Client: What do we have for a minibinder against parvalbumin?

Consultant: These two chains. The structures and the binding outcomes discussed here all come from computation; none has been measured.

The target, parvalbumin: MSLTSILSAEAIENAVKDCQAPDSFCYKKFFQLCGLSQKTPQEVKDVFRIIDEDNSGFIEEAELKFFLQRFFPGARTLTEKEIKSLLTAADDDSDGRIGVDEFQTMVSS

The starting binder, our first current lead: NARIRRVAAKLRAARRALRIVRRQQYDAVQDYLRQNGPDGGYDYEVVMRIADRFNRRKRAHRERIRRLRRLLRRLRAQ

Client: Val29 is on the binder's helix 1. Pick the right word for the Val29Phe variant's binding: stronger or weaker?

Consultant: Weaker, and by a wide margin, in the prediction. In the current lead, Val29 packs on the target's Pro73 and Gly74. The model can't place the Phe variant reliably, so its new contacts can't be read. My inference is that the larger ring is too bulky for this spot. The starting design stays the lead.

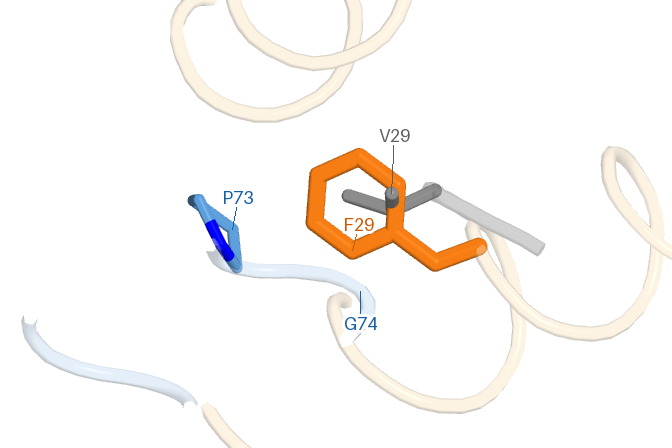
Val29Phe near the target's Pro73 and Gly74, with the old side chain in gray, the new one in orange and target residues in blue. The close-ups each come from a single predicted structure, whose polar contacts are dashed; a bond that most other predictions lack is treated as absent in the text.

Client: Further along helix 1 is Leu33. Does the Leu33Glu mutation tend to improve or spoil binding to the target?

Consultant: It is predicted to spoil it badly. Leu33 packs on the target's Phe72, a greasy aromatic side chain. With Glu there, the model no longer gives a trustworthy pose. A charged group is probably a poor partner for Phe72. The lead is unchanged.

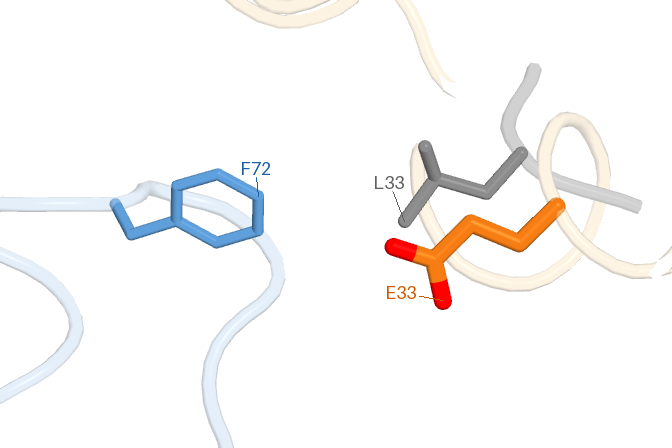
Leu33Glu, drawn with the target's Phe72.

Client: Gln30 is on the same helix. Is Gln30Leu an upgrade over the current lead for binding?

Consultant: No, it's a predicted downgrade, a plain one. The Gln30 side chain hydrogen-bonds to the backbone of the target's Gly74, whereas Leu30 can't make that bond and settles into no lasting contact. The lost bond may be part of the cost, though the contacts don't prove it. We keep Gln30.

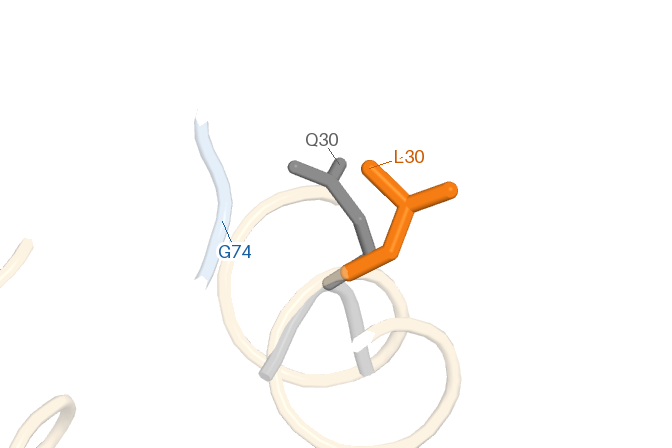
Gln30Leu, drawn with the target's Gly74.

Client: Now two mutations at once on helix 2, Tyr44Phe and Met48Ser. Would this variant outcompete the current lead for the target?

Consultant: No, the prediction is that it would lose heavily. Tyr44 packs on the target's Thr4, Ala9, Ile12 and Phe72 and hydrogen-bonds to the backbone of Phe71; Met48 packs on Pro73. Phe44 lacks the hydroxyl and Ser48 is much smaller, so either change could hurt. With no dependable pose for the pair, the blame can't be divided. The lead stands.

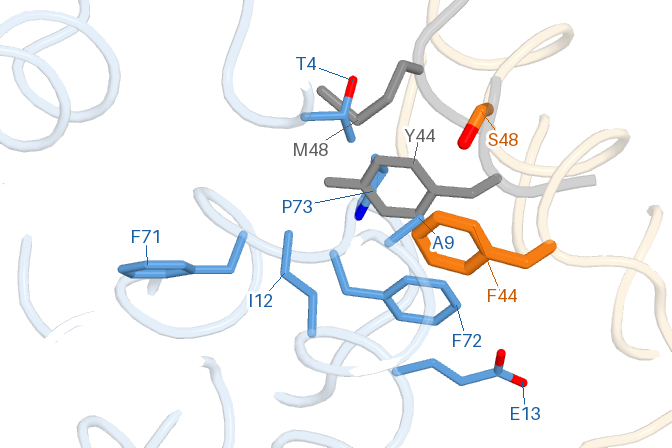
Tyr44Phe and Met48Ser, with the target's Thr4, Ala9, Ile12, Glu13, Phe71, Phe72 and Pro73.

Client: Take Met48 alone, then. Rate Met48Glu as a modification to the binder's binding.

Consultant: Harmful, most likely, by a plain margin. Met48's packing on the target's Pro73 disappears, and Glu48 makes only fleeting contact with Ser2 and Thr4. A charged side chain is probably a weak substitute for a greasy one beside proline. Met48 stays in the lead.

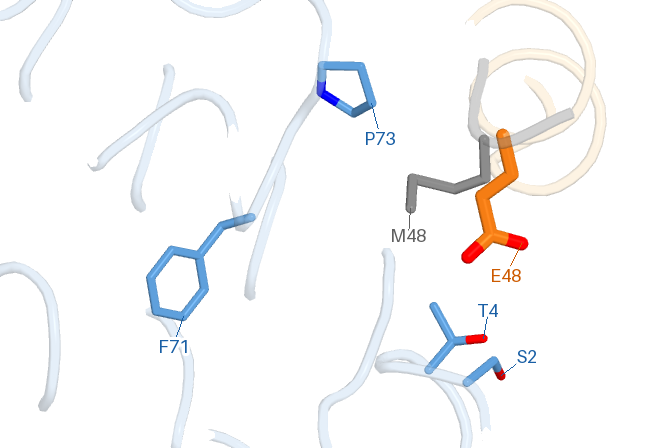
Met48Glu, with the target's Ser2, Thr4, Phe71 and Pro73.

Client: Back to Tyr44, with a charge this time. Pick the right word for the Tyr44Glu variant's binding: stronger or weaker?

Consultant: Weaker, by a large predicted margin. The current lead's Tyr44 combines broad packing on Thr4, Ala9, Ile12 and Phe72 with a hydrogen bond to the backbone of Phe71. Glu44 has no ring and adds a negative charge in a largely greasy pocket, which probably explains the loss. The variant's own pose is too uncertain to interpret. Tyr44 is retained.

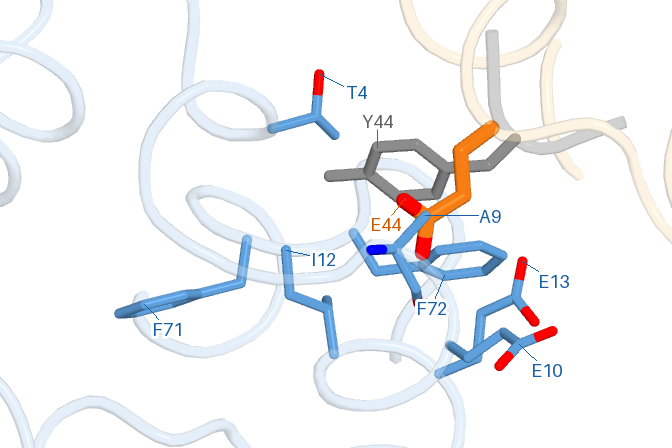
Tyr44Glu, with the variant laid onto the earlier design's pose, and the target's Thr4, Ala9, Glu10, Ile12, Glu13, Phe71 and Phe72.

Client: Another pair: Tyr26Trp on helix 1 and Arg69Ile on helix 2. Do these mutations together tend to improve or spoil binding?

Consultant: They seem to do neither; the prediction is about equal. Tyr26 packs on the target's Gly74 and Ala75. Trp26 keeps the Gly74 packing and adds a hydrogen bond to that residue's backbone, but loses Ala75. Ile69 gives up Arg69's salt bridge with Glu60, while the binder's Arg62 now packs on Glu63. Gains and losses may cancel, but the pair doesn't show what each mutation does. The lead isn't replaced.

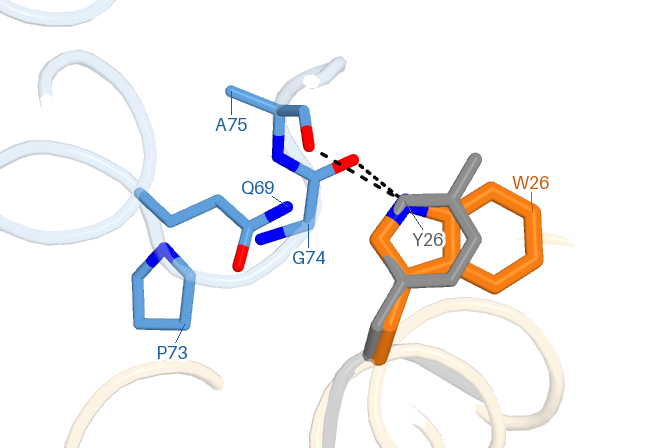
Tyr26Trp, with the target's Gln69, Pro73, Gly74 and Ala75.

Client: Gln30 again, now with a branched side chain. Is Gln30Ile an upgrade over the current lead?

Consultant: No, it's a sideways move in the prediction. Ile30 also loses the hydrogen bond to the backbone of Gly74, keeping just a marginal touch on that residue. So losing the bond is not always costly here, and the contacts don't explain why Leu fares worse than Ile. Gln30 remains in the lead.

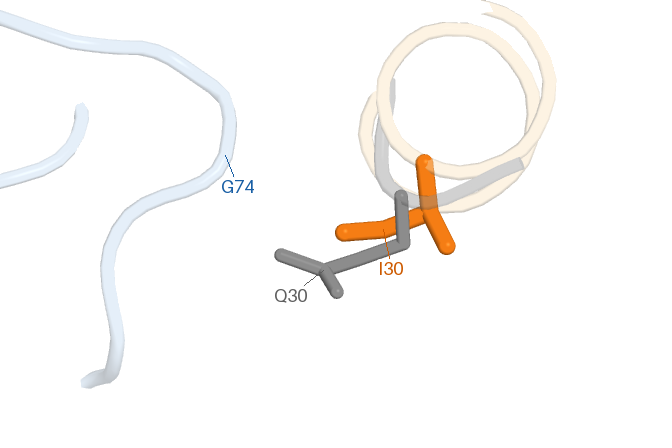
Gln30Ile, drawn with the target's Gly74.

Client: What about a smaller, more polar ring at position 44? Would the Tyr44His variant outcompete the current lead?

Consultant: No, it would plausibly lose, by a plain predicted margin. Tyr44 fills a site lined by Thr4, Ala9, Ile12 and Phe72 and bonds to the backbone of Phe71. His is aromatic too, but smaller and more polar, so it probably fills the site less well. Its actual contacts remain unclear, because the pose is unreliable. Tyr44 stays.

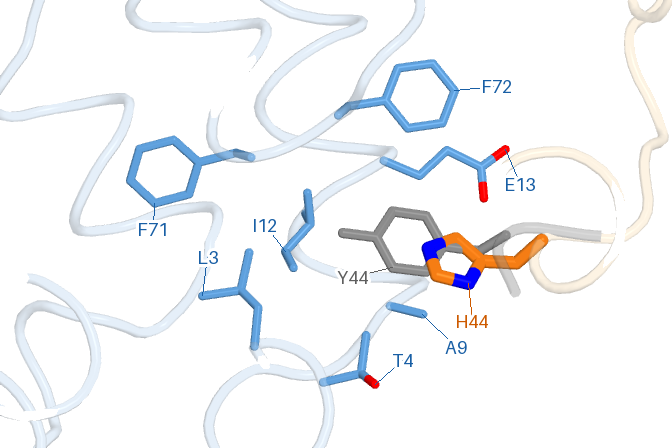
Tyr44His, with the target's Leu3, Thr4, Ala9, Ile12, Glu13, Phe71 and Phe72.

Client: Arg19, on helix 1, has no steady contact with the target. Rate Arg19Asp as a modification to the binder's binding.

Consultant: Beneficial, most likely, by a plain margin. Asp19 forms a salt bridge with the target's Lys65 and packs on Phe66, where Arg19 held on to nothing. Reversing the charge probably helps because a negative side chain suits a lysine neighbor. This variant becomes the current lead, so Asp19 is carried forward.

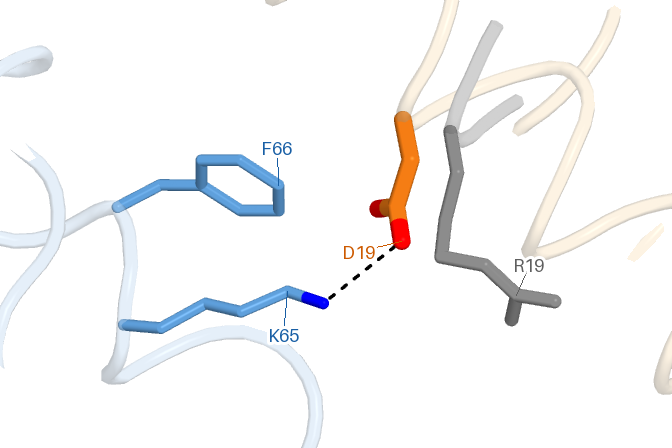
Arg19Asp, with the target's Lys65 and Phe66.

Client: With Asp19 in place, consider Lys58 on helix 2. Pick the right word for the Lys58Leu variant's binding: stronger or weaker?

Consultant: Weaker, plainly so in the prediction. Lys58 makes a salt bridge with the target's Glu53; Leu58 has no charge to offer and finds no steady contact. The binder's Gln25 also stops packing on Pro73. Losing the charge pairing is a likely cause. The lead keeps Lys58.

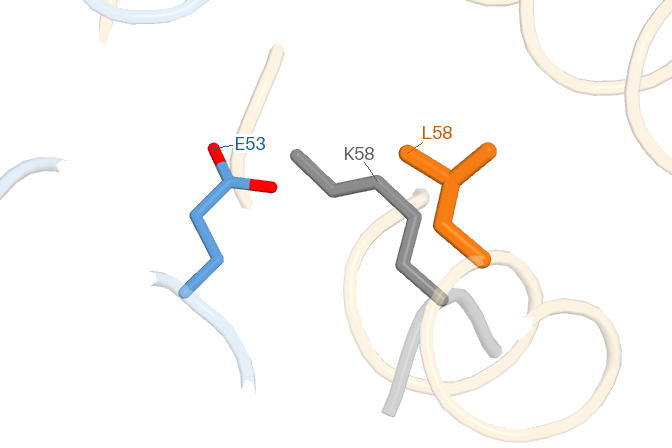
Lys58Leu, drawn with the target's Glu53.

Client: Leu33 could also be swapped for a close relative. Does Leu33Ile tend to improve or spoil binding?

Consultant: It seems to do neither, according to the prediction. Both side chains pack on the target's Phe72. They are equally greasy and similar in size, which probably makes them interchangeable here. With no gain to bank, the lead keeps Leu33.

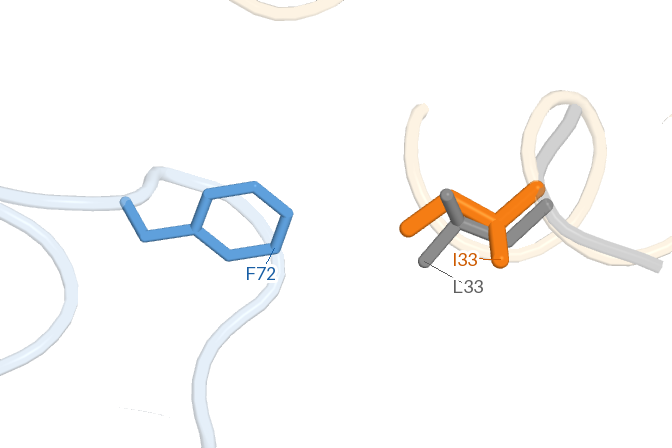
Leu33Ile, drawn with the target's Phe72.

Client: Ala51 is a small residue on helix 2. Is Ala51Thr an upgrade over the current lead?

Consultant: No, it's a downgrade, and a large one in the prediction. Ala51 packs on the target's Pro73. Thr is bulkier and more polar, and there may be no room for the extra atoms. That is only an inference, since the variant has no reliable pose to inspect. Ala51 stays.

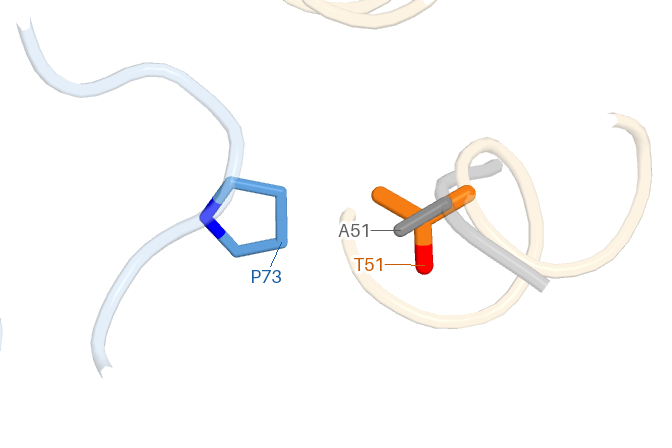
Ala51Thr, drawn with the target's Pro73.

Client: Next, Val29Leu on helix 1 together with Lys58Gln on helix 2. Would this variant outcompete the current lead?

Consultant: No, it would plausibly lose, and by a lot. Val29 packs on Pro73 and Gly74, and Lys58 pairs with Glu53. Leu is larger than Val, and Gln carries no charge for a salt bridge, so both are plausible culprits. The model isn't sure of the pose, and the pair can't be untangled. Neither mutation is kept.

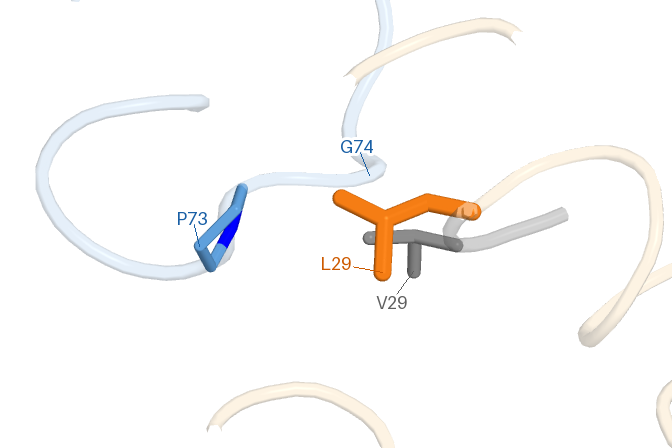
Val29Leu, with the target's Pro73 and Gly74.

Client: Arg69 on helix 2 faces an acidic residue. Rate Arg69Glu, a full charge reversal, as a modification to the binder's binding.

Consultant: Neutral, most likely. Arg69 has a salt bridge with the target's Glu60, while Glu69 puts a like charge near it, which should hurt. In the same variant, the binder's Arg62 is no longer close to the target's Arg70, and that relief may offset the cost. The contacts don't settle it. Arg69 remains in the lead.

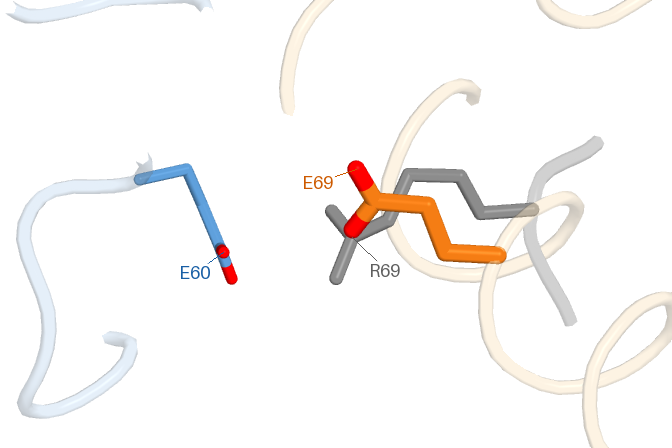
Arg69Glu, drawn with the target's Glu60.

Client: Now Gln25Thr on helix 1 with Val47Tyr on helix 2. Pick the right word for this variant's binding: stronger or weaker?

Consultant: Weaker, by a wide predicted margin. Gln25 packs on the target's Pro73 and hydrogen-bonds to its backbone; Val47 packs on Phe72 and Pro73. Thr has a shorter reach than Gln, and Tyr is far bulkier than Val. Either could do the damage, but the pose is too doubtful to say which. The lead keeps both original residues.

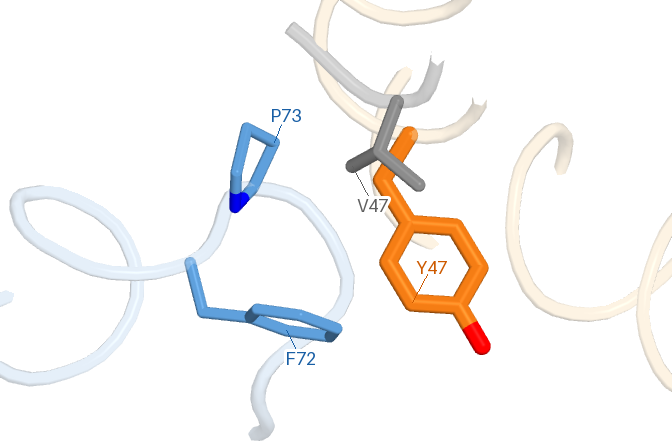
Val47Tyr, with the target's Phe72 and Pro73.

Client: Tyr42 is in a loop of the binder. Do Tyr42Phe and Lys58Phe together tend to improve or spoil binding?

Consultant: They tend to spoil it, by a plain predicted margin. Phe42 still packs on the target's Glu13 and Phe72 but loses Tyr42's hydrogen bond to Glu13. Phe58 loses the salt bridge with Glu53 and finds no steady contact. The binder's Arg66 gains a hydrogen bond to the backbone of Asp54, evidently not enough to compensate. Losing the Lys58 charge probably contributes, as Lys58Leu was also weaker; the share due to Tyr42Phe is unknown. The lead stands.

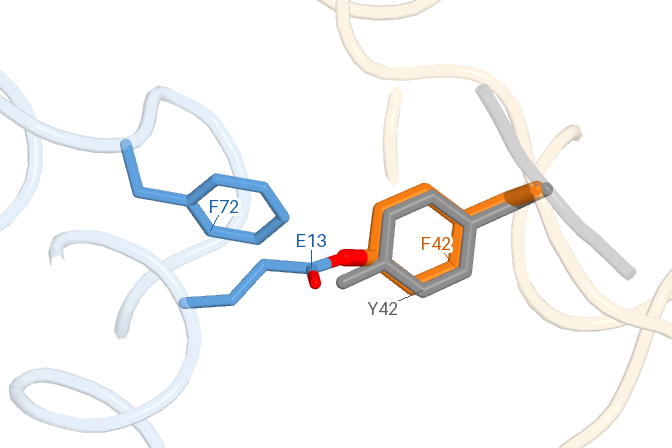
Tyr42Phe, with the target's Glu13 and Phe72.

Client: Arg62, on helix 2, sits among charged target residues. Is Arg62Tyr an upgrade over the current lead?

Consultant: Yes, it's a predicted upgrade, and a plain one. Arg62 makes salt bridges with the target's Glu53, Asp54 and Glu63, but also sits near the like-charged Arg70. Tyr62 gives up those salt bridges, hydrogen-bonds to Glu53 and still packs on Glu53 and Asp54. Removing the clash of charge with Arg70 may help, though the contacts don't fully explain the gain. Tyr62 joins Asp19 in the new current lead.

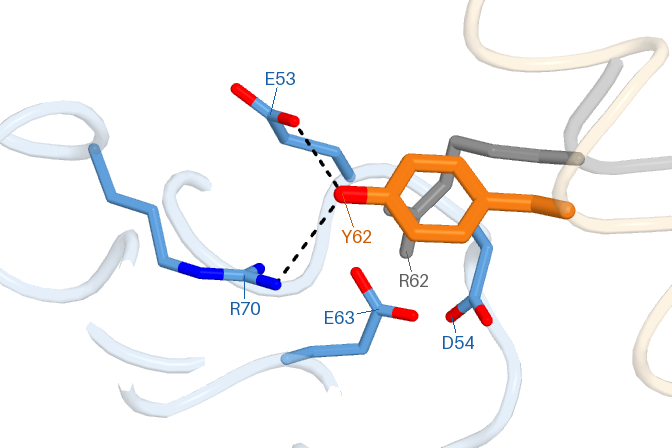
Arg62Tyr, with the target's Glu53, Asp54, Glu63 and Arg70.

Client: On that lead, take Arg22Gln on helix 1 with Arg66Asn on helix 2. Would this variant outcompete the current lead?

Consultant: Yes, plausibly it would, by a plain margin. Gln22 drops Arg22's salt bridge with Glu53 but keeps the packing on Phe66 and the hydrogen bond to Gln69, without a like charge near Arg70. Asn66 keeps the hydrogen bond to the backbone of Asp54 and adds packing on that residue. Elsewhere, the binder's Arg69 gains salt bridges with Asp54 and Glu63, while Lys58 comes near Arg70. Less positive charge around Arg70 may help, but the two mutations can't be credited separately. Both are carried forward.

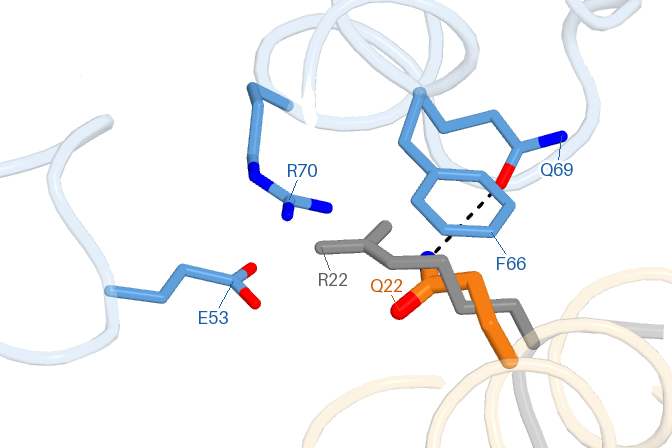
Arg22Gln, with the target's Glu53, Phe66, Gln69 and Arg70.

Client: Which design is best overall, then?

Consultant: This last variant, which carries Arg19Asp, Arg22Gln, Arg62Tyr and Arg66Asn. It is predicted to bind far better than the starting design, and its modelled interface is confident.

The final binder: NARIRRVAAKLRAARRALDIVQRQQYDAVQDYLRQNGPDGGYDYEVVMRIADRFNRRKRAHYERINRLRRLLRRLRAQ

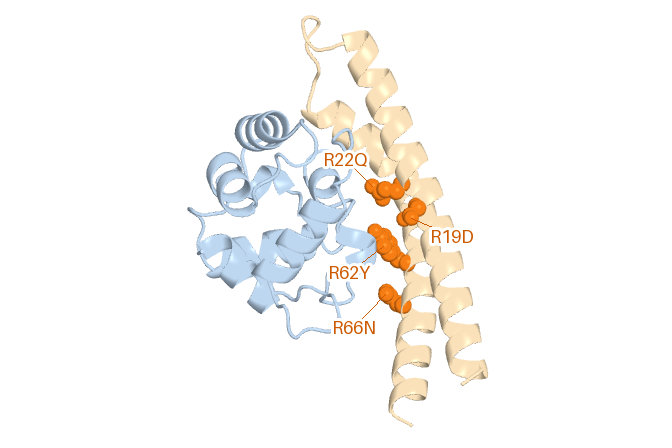
The whole final complex, with the target in pale blue, the binder in pale orange and the side chains that differ from the start as orange spheres.

Client: What does this target want from a binder?

Consultant: The predictions favor a snug, greasy center with selected polar and charged contacts around it. At the center are the target's Phe72, Pro73 and Gly74. Position 33 needs a greasy side chain: Leu and Ile do equally well, Glu badly. Position 44 favors Tyr, which packs widely and bonds to the backbone of Phe71; Glu and His both lose, and Phe was tried only alongside Met48Ser. Met suits position 48 better than Glu.

Small residues look best where the helices press on Pro73. Keep Ala51, and keep Val29 rather than Phe; Leu29 is also suspect, though tested only in a pair. Val47 and Gln25 are worth keeping, with the same caution. Position 30 is harder to read, since Ile matches Gln but Leu does not.

Around the edge, match charge locally. Asp19 suits Lys65, and Lys58 suits Glu53. Near Arg70, the predictions favor Tyr62, and the Gln22 and Asn66 pair, over the arginines they replace, even at the cost of some salt bridges. Position 69 looked tolerant of Glu before those later changes, but in the final design Arg69 bridges Asp54, Glu60 and Glu63, so I'd keep it.

Avoid charge against Phe72 or Pro73, extra bulk at positions 29 and 51, and the assumption that more positive charge always helps on an acidic patch.